How does a small helical protein grip a surface that mixes exposed aromatic rings with charged and hydrogen-bonding side chains? It has to cover the rings without leaving the polar groups short of partners. That is the problem posed by this cyclophilin-like fold protein from Parabacteroides, shown here as what may be a single domain.

Target: MKLNLIVGKSVFTATMYANDSARDFMSMLPLTLTLGDYNRKERSSRLPKRLSVDEPEDGVNISAGDINYYTPFRNLSIYYHDAGHSFCQVSLGKIDGKGMEAIREMAGSGPVKITFEIA

Starting minibinder, 94 residues: SKLRRFEILSEVLANLAKNKGKMTKEAILDLLKKAQKKLGKKGLAKDFAKEWETNKAKHKAAKDASDDEKAAAKVEIAKKIVKFVMKKHGLKEK

The two are predicted to dock like this:
Amino acid sequence: MKLNLIVGKSVFTATMYANDSARDFMSMLPLTLTLGDYNRKERSSRLPKRLSVDEPEDGVNISAGDINYYTPFRNLSIYYHDAGHSFCQVSLGKIDGKGMEAIREMAGSGPVKITFEIA
Amino acid sequence: SKLRRFEILSEVLANLAKNKGKMTKEAILDLLKKAQKKLGKKGLAKDFAKEWETNKAKHKAAKDASDDEKAAAKVEIAKKIVKFVMKKHGLKEK
């Protein structure tokens, strides 16, 4: 399933996985978040509600483009840099190619408002 | 010997739960060094340290997280890393 990510006048897409956490996230859409930059690897914001979670026991490897839910802090994270092996992460989906380029260009800038909606 | 390995894993996890507010990297490494000795293995503490450092950066991602949330996250992540490392060394339940 595809989402639109609306950033100002630009629209980018993401491809979402078929898992319970991703379905819960999509059930809240449309949703506007203001994502702050962290550690020059990701943009993140708290979600209004916790997602249903069945995270991988062995953790996940985080690659640039990943859209993840970080369970301890109820964070939605969009990664624009590889971030290695991590726990308490659920993979929700991935930014499509053009969106990846746009995310990289936002690296190090101030907070970014993104509207998520079903495509 | 699978039963003995499971008992040692359970003992480590039980001790992690007991040390909530004093969960430090050093405390966890001490527990794992004891487990290594009991099992006649090496590398558990070293592998834990690698995973801990990678995950420590993400632990600080939410600037508005309370001290209680951060402490709880630290315990949860520590347990997951211990299970993962022990599993990689053949120390998993059944």
């Amino acid at each position: 399933m595809k989402l639109n990510l609306i950033v100002g006048k630009s629209v980018f897409t993401a491809t979402m996985y078929a898992n319970d956490s991703a379905r819960d996230f999509m059930s809240m859409l449309p949703l506007t978040l203001t994502l702050g930059d962290y550690n020059r690897k990701e943009r993140s914001s708290r979600l209004p509600k916790r997602l249903s979670v069945d995270e991988p026991e062995d953790g996940v490897n985080i690659s640039a483009g990943d859209i993840n839910y970080y369970t301890p802090f109820r964070n939605l994270s969009i990664y624009y840099h590889d971030a290695g092996h991590s726990f308490c992460q659920v993979s929700l989906g991935k930014i499509d190619g053009k969106g990846m380029e746009a995310i990289r260009e936002m690296a190090g800038s101030g907070p970014v408002k993104i509207t998520f909606e079903i495509a | 010997s699978k039963l003995r390995r499971f008992e040692i894993l359970s003992e480590v996890l039980a001790n992690l739960a007991k040390n909530k507010g004093k969960m430090t990297k050093e405390a966890i490494l001490d527990l794992l060094k004891k487990a290594q000795k009991k099992l006649g293995k090496k590398g558990l503490a070293k592998d834990f340290a690698k995973e801990w450092e990678t995950n420590k950066a993400k632990h600080k991602a939410a600037k508005d997280a309370s001290d209680d949330e951060k402490a709880a996250a630290k315990v949860e992540i520590a347990k997951k890393i211990v299970k993962f490392v022990m599993k990689k060394h053949g120390l998993k339940e059944k």

All structures here are computed, and the effect of each change is inferred from a model's assessment of the interface, not from measurement. Each trial makes swaps in the parent sequence, the best binder so far, and they are kept only if they improve on it.

Trial 1. Binder Ala65 in helix 3 lies against target Phe73, and Ala73 in helix 4 against target Pro72 and Phe73, while Lys83 has no lasting contact. What follows from p.Ala65Leu, p.Ala73Glu and p.Lys83Leu?

Prediction: Affinity falls sharply, and the model cannot place the binder reliably. Larger side chains may crowd the ring, and glutamate brings charge to a nonpolar patch.

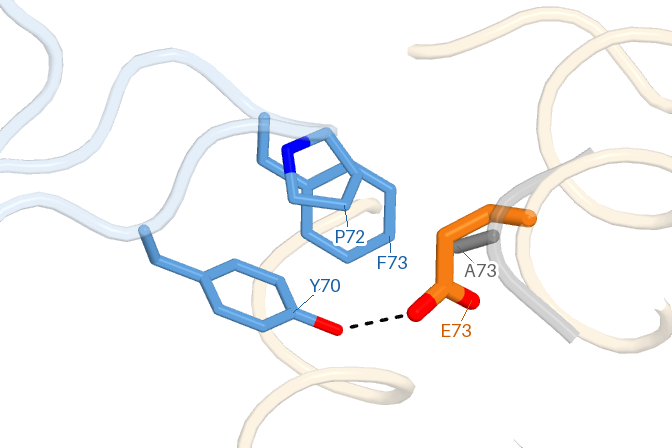
The p.Ala73Glu swap near target Tyr70, Pro72 and Phe73, with the old side chain gray, the new one orange and target residues blue. These views use one predicted model apiece and draw its polar contacts as dashes; a bond that most other predictions lack is treated as absent in the text.

Trial 2. In the binder, Asn15 makes no regular contact, the Ala57 backbone hydrogen-bonds to target Tyr38, and Phe84 in helix 4 rests on target Asp58, His85 and Phe87. How do p.Asn15Leu, p.Ala57Glu and p.Phe84Arg fare?

Prediction: A large fall in affinity leaves no dependable binding mode. Two contact positions become charged together, so neither can be singled out.

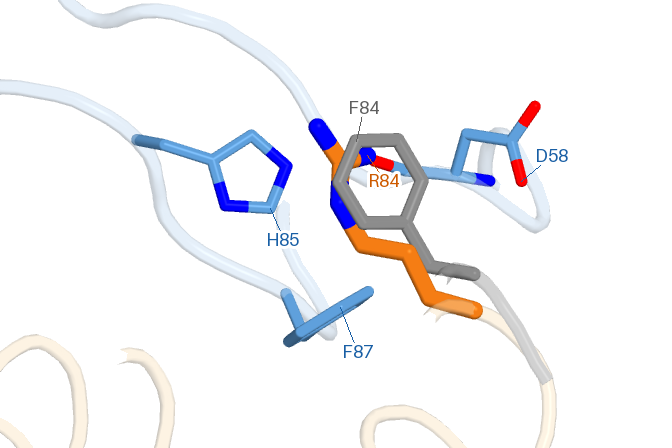
The p.Phe84Arg swap with target Asp58, His85 and Phe87.

Trial 3. Binder Glu51 in helix 3 hydrogen-bonds to target His85. Glu76 in helix 4 touches target Cys88, close to the like-charged target Glu55. What happens with p.Glu51Ser and p.Glu76Asp?

Prediction: Affinity falls. The new serine only grazes target Phe87, and the aspartate target Cys88, suggesting that both are too short. Binder Lys58 shifts into a salt bridge with target Glu42.

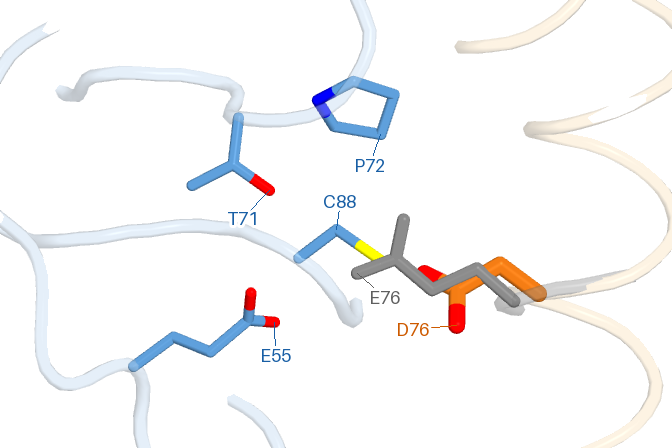
The p.Glu76Asp swap with target Glu55, Thr71, Pro72 and Cys88.

Trial 4. Binder Lys58 in helix 3 lies along target Ile62 and Ser86 and hydrogen-bonds to the target Ala83 backbone. Lys70 in helix 4 brushes target Phe73. What do p.Lys58Asp and p.Lys70Pro do?

Prediction: Affinity falls steeply, with no trustworthy complex. Aspartate lacks lysine's reach and hydrogen-bond donor, and proline may disturb the helix.

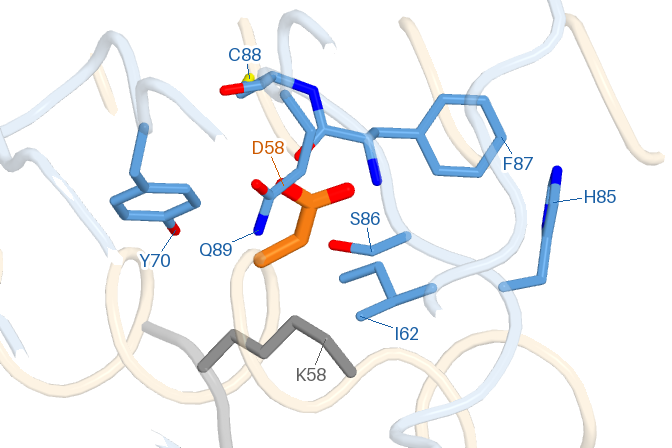
The p.Lys58Asp swap, overlaid on the parent's pose, with target Ile62, Tyr70 and Ser86.

Trial 5. Binder Lys70 skims target Phe73, and Phe84 covers target Asp58, His85 and Phe87. What if p.Lys70Phe and p.Phe84Lys exchange their chemistries?

Prediction: The exchange brings a large fall in affinity and an uncertain placement. The ring added at one site evidently fails to compensate for any packing lost at the other, or is itself a poor fit.

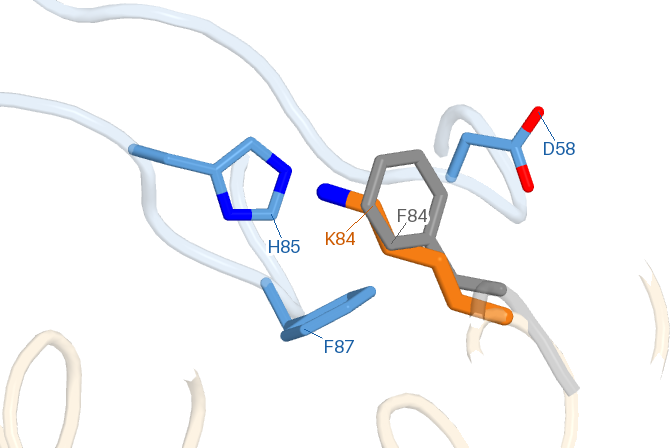
The p.Phe84Lys swap beside target Asp58, His85 and Phe87.

Trial 6. Those two positions change along with binder Ile77, a helix 4 residue lightly touching target Tyr70 and Cys88. Where do p.Lys70Tyr, p.Ile77Val and p.Phe84Arg lead?

Prediction: Affinity falls a long way, and no credible pose emerges. Tyrosine may be too bulky or valine too small, though the effects cannot be separated.

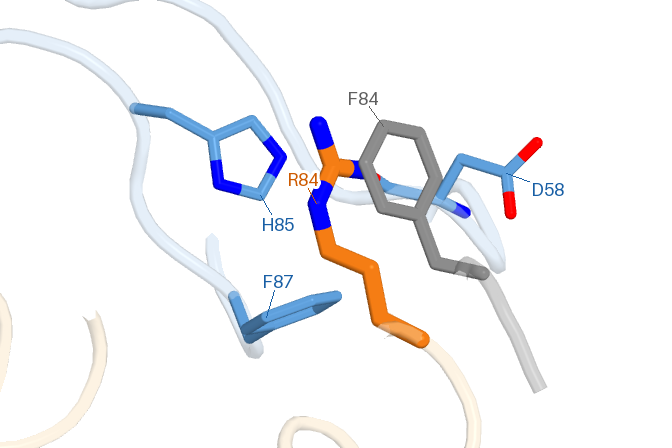
The p.Phe84Arg swap among target Asp58, His85 and Phe87.

Trial 7. Binder Lys58 meets target Ile62, Ala83 and Ser86. In helix 4, Glu69 pairs with target Arg46 and touches target Phe73, while Lys87 pairs with target Asp58. What is the effect of p.Lys58Ala, p.Glu69Asp and p.Lys87Ile?

Prediction: Affinity falls, and the binder's position becomes uncertain. Removing the lysines and shortening the acid probably costs polar contacts across the site.

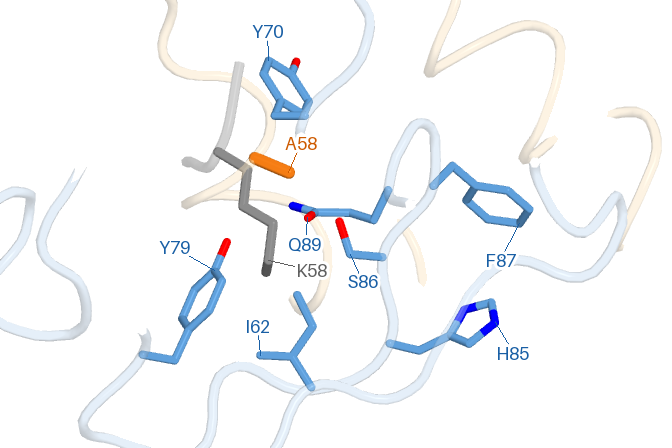
The p.Lys58Ala swap with target Ile62, Tyr79 and Ser86.

Trial 8. Binder Lys41 sits in a loop with no regular target partner, and Phe84 rests on target Asp58, His85 and Phe87. What comes of p.Lys41Phe and p.Phe84Arg?

Prediction: Affinity rises, and this becomes the parent sequence. Phe41 stays off the target, while Arg84 lies against target Phe87. The interface rearranges: binder Asp47 also reaches that ring, and Glu51 moves its hydrogen bond from target His85 to Ser86. Arginine's flat, positive tip plausibly suits a ring with acidic neighbours. It also appeared in trials 2 and 6, however, so its effect seems to depend on the accompanying swaps.

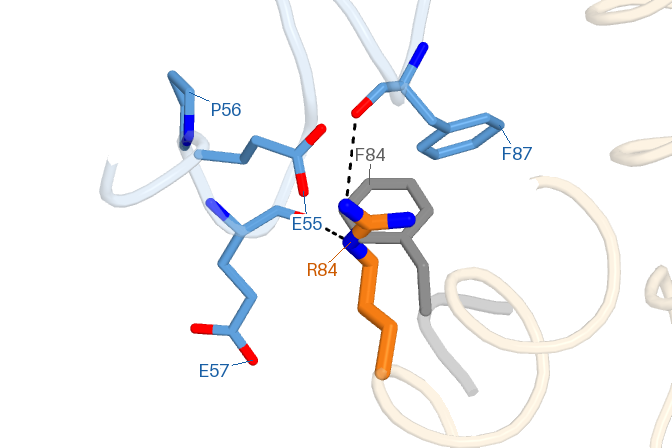
The p.Phe84Arg swap, with the old binder overlaid on the new pose, near target Glu55, Pro56, Glu57 and Phe87.

Trial 9. Binder Lys58 now pairs with target Glu42 and lies along target Tyr70 and Asn75. Glu69 pairs with target Arg46 and, like Lys70, touches target Phe73. How does the interface take p.Lys58Phe, p.Glu69Leu and p.Lys70Val?

Prediction: Affinity falls heavily, leaving no reliable pose. Nonpolar side chains cannot replace the salt bridges, a likely part of the cost.

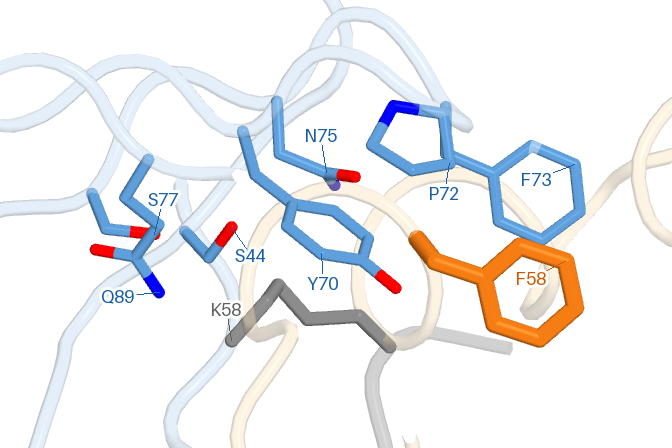
The p.Lys58Phe swap, overlaid on the parent's pose, with target Tyr70, Phe73 and Asn75.

Trial 10. Binder His59 in helix 3 hydrogen-bonds to target Tyr70 and contacts both that ring and target Phe73. Lys70 and Ala73 also touch target Phe73, the alanine meeting Pro72 as well. What about p.His59Leu, p.Lys70Phe and p.Ala73Val?

Prediction: The fall in affinity is large, and the model finds no convincing arrangement. Leucine cannot make histidine's hydrogen bond, and the added bulk may overfill the space around target Phe73.

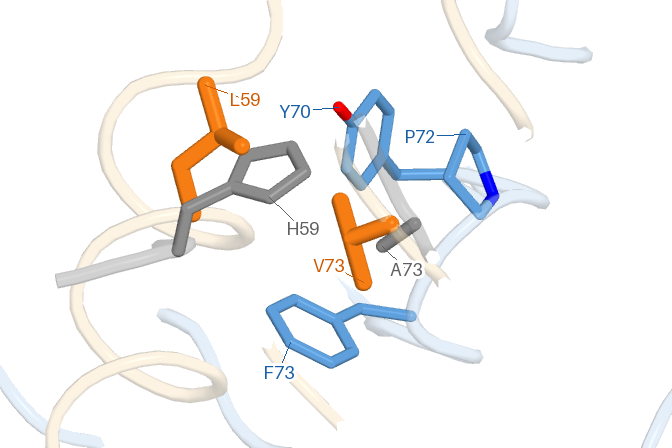
The p.His59Leu and p.Ala73Val swaps, overlaid on the parent's pose, with target Tyr70, Pro72 and Phe73.

Trial 11. Binder Ala62 in helix 3 touches target Phe73. Lys80 in helix 4 pairs with target Glu55 and hydrogen-bonds to target Thr71. What results from p.Ala62Met and p.Lys80Phe?

Prediction: Affinity falls sharply. Met62 contacts target Arg46 and Phe73, and Phe80 target Pro56, Phe87 and Cys88. Yet the lysine's polar bonds disappear, and binder His59 and Ala65 lose packing, so the new bulk may displace useful contacts.

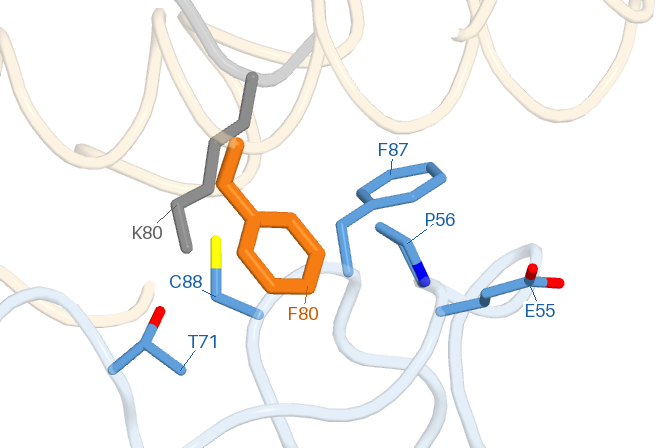
The p.Lys80Phe swap with target Glu55, Pro56, Thr71, Phe87 and Cys88.

Trial 12. Binder Glu51 hydrogen-bonds to target Ser86 and the backbone of target Phe87 and Cys88. Lys70 and Ala73 flank target Phe73. How do p.Glu51Ile, p.Lys70Glu and p.Ala73Gly play out?

Prediction: No dependable complex remains, and affinity falls far. Isoleucine cannot accept those hydrogen bonds, while glycine gives up packing and may loosen the helix.

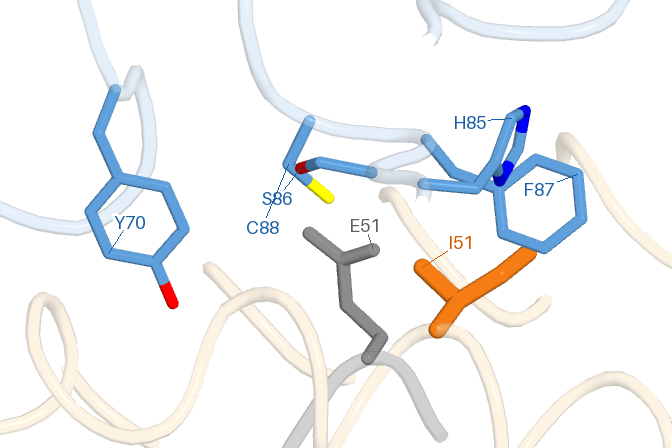
The p.Glu51Ile swap, overlaid on the parent's pose, with target Ser86, Phe87 and Cys88.

Trial 13. Binder Glu51 holds target Ser86 through Cys88, and Arg84 lies on target Phe87. What changes with p.Glu51Ile and p.Arg84Tyr?

Prediction: Affinity falls steeply. Tyr84 rests against target Asp58 and Phe87, but Ile51 scarcely reaches the ring, and binder Asp47 and Asn55 lose contacts. As in the other Glu51 variants, missing hydrogen bonds are a plausible cause.

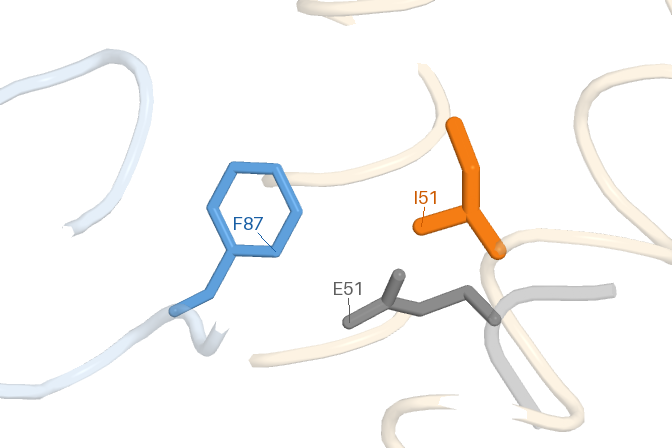
The p.Glu51Ile swap, with the old binder overlaid on the new pose, beside target Phe87.

Trial 14. Binder Glu7 in helix 1, Lys63 in helix 3 and Lys74 in helix 4 have no lasting target contacts. What do p.Glu7Arg, p.Lys63Ala and p.Lys74Leu bring?

Prediction: Affinity rises, giving a new parent sequence. None of the replacements engages the target, so contacts do not explain the gain. Alanine and leucine favor helices and might steady the binder.

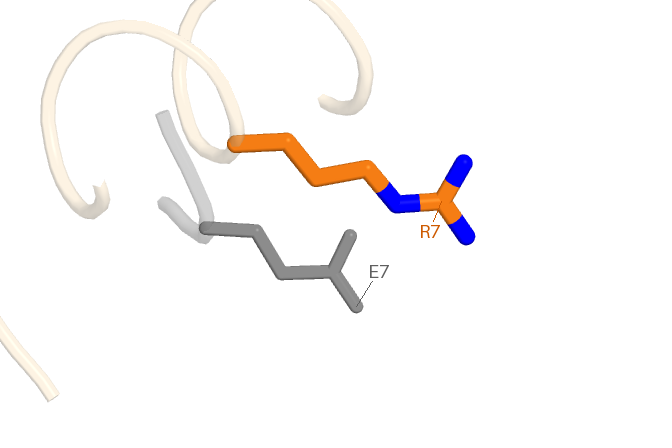
The p.Glu7Arg swap, with no target residue close enough to draw.

Trial 15. Binder Gln36 in helix 2 is also without a target partner, as are Ser66 and Asp68 in the loop joining helices 3 and 4. What follows p.Gln36Asp, p.Ser66Lys and p.Asp68Pro?

Prediction: There is a rise in affinity, and all three swaps join the parent sequence. They make no steady contacts themselves, but binder Asp67 replaces Glu69 as the partner of target Arg46, and Thr54 gains a hydrogen bond to the target His85 backbone. Proline may shape the loop to present Asp67.

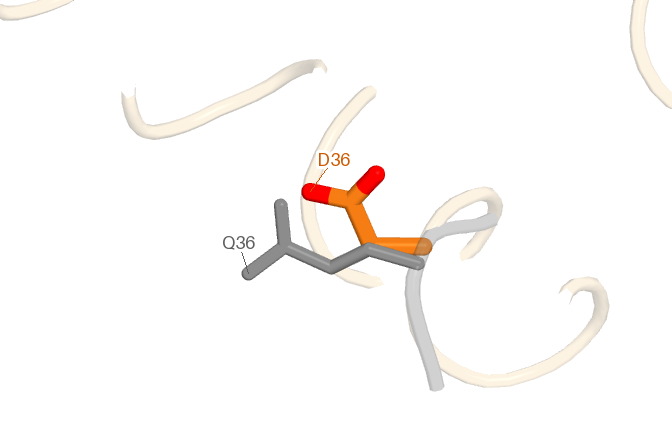
The p.Gln36Asp swap, with no target residue within drawing range.

Trial 16. Binder Asn15, Lys25 and Ala72, in helices 1, 2 and 4, likewise lack regular target contacts. What happens under p.Asn15Leu, p.Lys25Glu and p.Ala72Lys?

Prediction: Affinity falls greatly. The new residues stay off the target, but binder Glu51 switches from target Ser86 back to His85, and Asp47 leaves target Phe87. The effect appears indirect, and its origin is unclear.

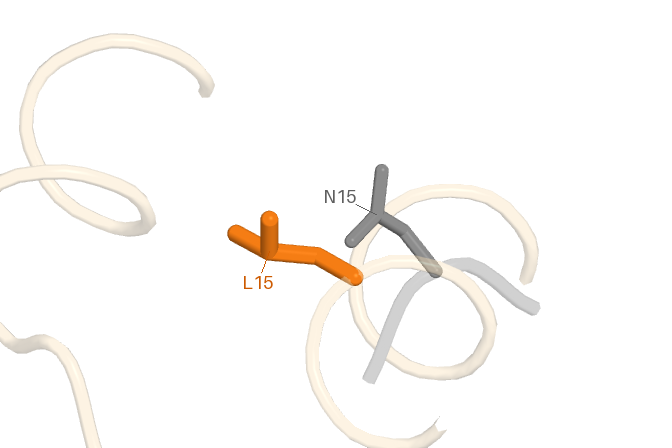
The p.Asn15Leu swap, with the old binder overlaid on the new pose and no target residue nearby.

Trial 17. Binder Asp67 pairs with target Arg46, and Ala73 sits against target Pro72 and Phe73. Glu76 now hydrogen-bonds to target Thr71 and touches target Pro72. How do p.Asp67Thr, p.Ala73Ser and p.Glu76Asp compare?

Prediction: They produce a large fall in affinity. Thr67 and Asp76 lose hold of the target, and Ser73 retains only target Phe73. Lost charge and shortened reach probably both contribute.

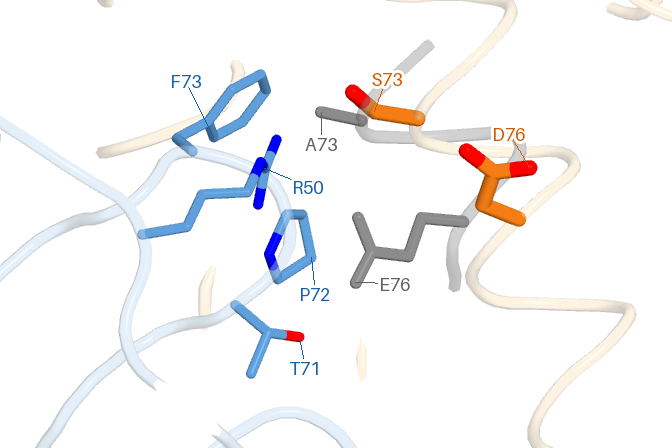
The p.Ala73Ser and p.Glu76Asp swaps with target Arg50, Thr71, Pro72 and Phe73.

Trial 18. In binder helix 4, Ile77 rests on target Cys88, and Ile81 just brushes target Phe87. What is the result of p.Ile77Glu and p.Ile81Val?

Prediction: Affinity falls sharply, although Glu77 hydrogen-bonds to target Tyr70 and Val81 meets target Phe87. Binder Asp67 loses its salt bridge with target Arg46. Partly burying a charge may cost more than the new bond repays.

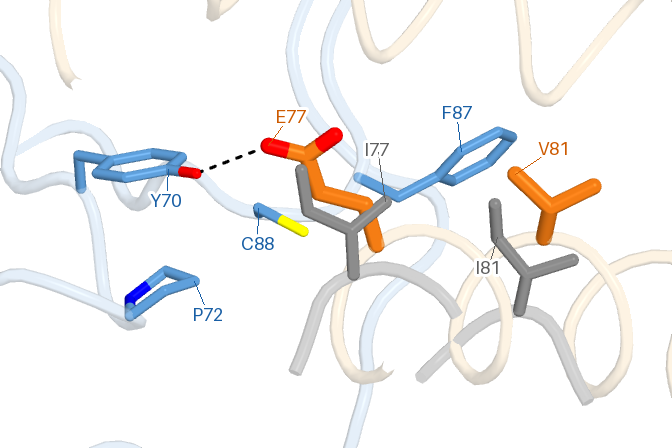
The p.Ile77Glu and p.Ile81Val swaps with target Tyr70, Pro72, Phe87 and Cys88.

Trial 19. Binder Lys42 in helix 3 and Val85 in helix 4 have no steady target partners. What do p.Lys42Glu and p.Val85Phe do?

Prediction: Affinity is essentially unchanged, and the parent sequence stays. Neither replacement engages the target, and a restored salt bridge between binder Glu69 and target Arg46 brings no clear benefit.

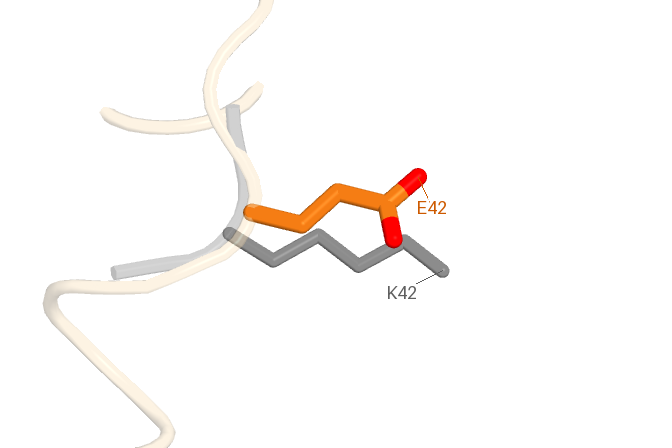
The p.Lys42Glu swap, with no target residue close enough to show.

The best design combines the swaps of trials 8, 14 and 15. Its predicted affinity is far above that of the start, and the model is confident of its interface.

Final sequence: SKLRRFRILSEVLANLAKNKGKMTKEAILDLLKKADKKLGFKGLAKDFAKEWETNKAKHKAAADAKDPEKAAALVEIAKKIVKRVMKKHGLKEK

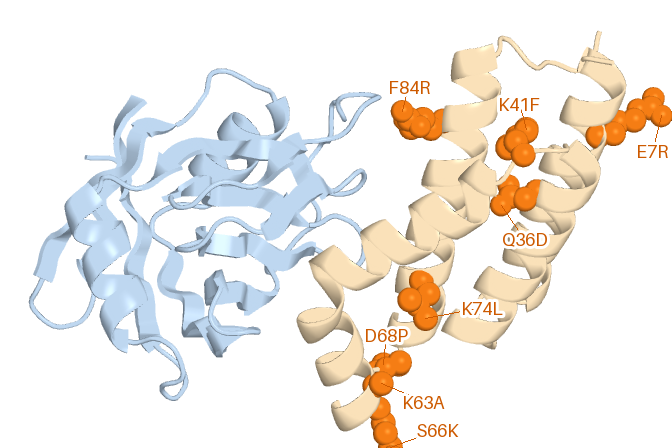
The final complex, with the target pale blue, the binder pale orange and side chains that differ from the start as orange spheres.

Every trial combines swaps, so preferences at single positions remain inferences. The predictions favor helices 3 and 4 covering the target's rings with closely fitted side chains. Around target Pro72 and Phe73, that means small alanines at binder positions 62 and 73, with His59 bonding to target Tyr70. Binder Ile77 supplies a nonpolar surface for target Cys88.

They also favor polar side chains with enough reach: binder Glu51 for target Ser86 and the Phe87 backbone, Lys58 for target Glu42, and Glu76 and Lys80 for target Thr71. An acid at binder position 67 meets target Arg46. Binder Arg84 lies on target Phe87 while pairing with target Asp58, and binder Lys87 pairs with target Glu57.

The predictions disfavor shortening the interface glutamates, replacing polar anchors with hydrophobic residues, crowding target Phe73 and putting charge at binder position 77. Swaps away from the interface can move predicted affinity either way, so they need the same scrutiny as those that touch the target.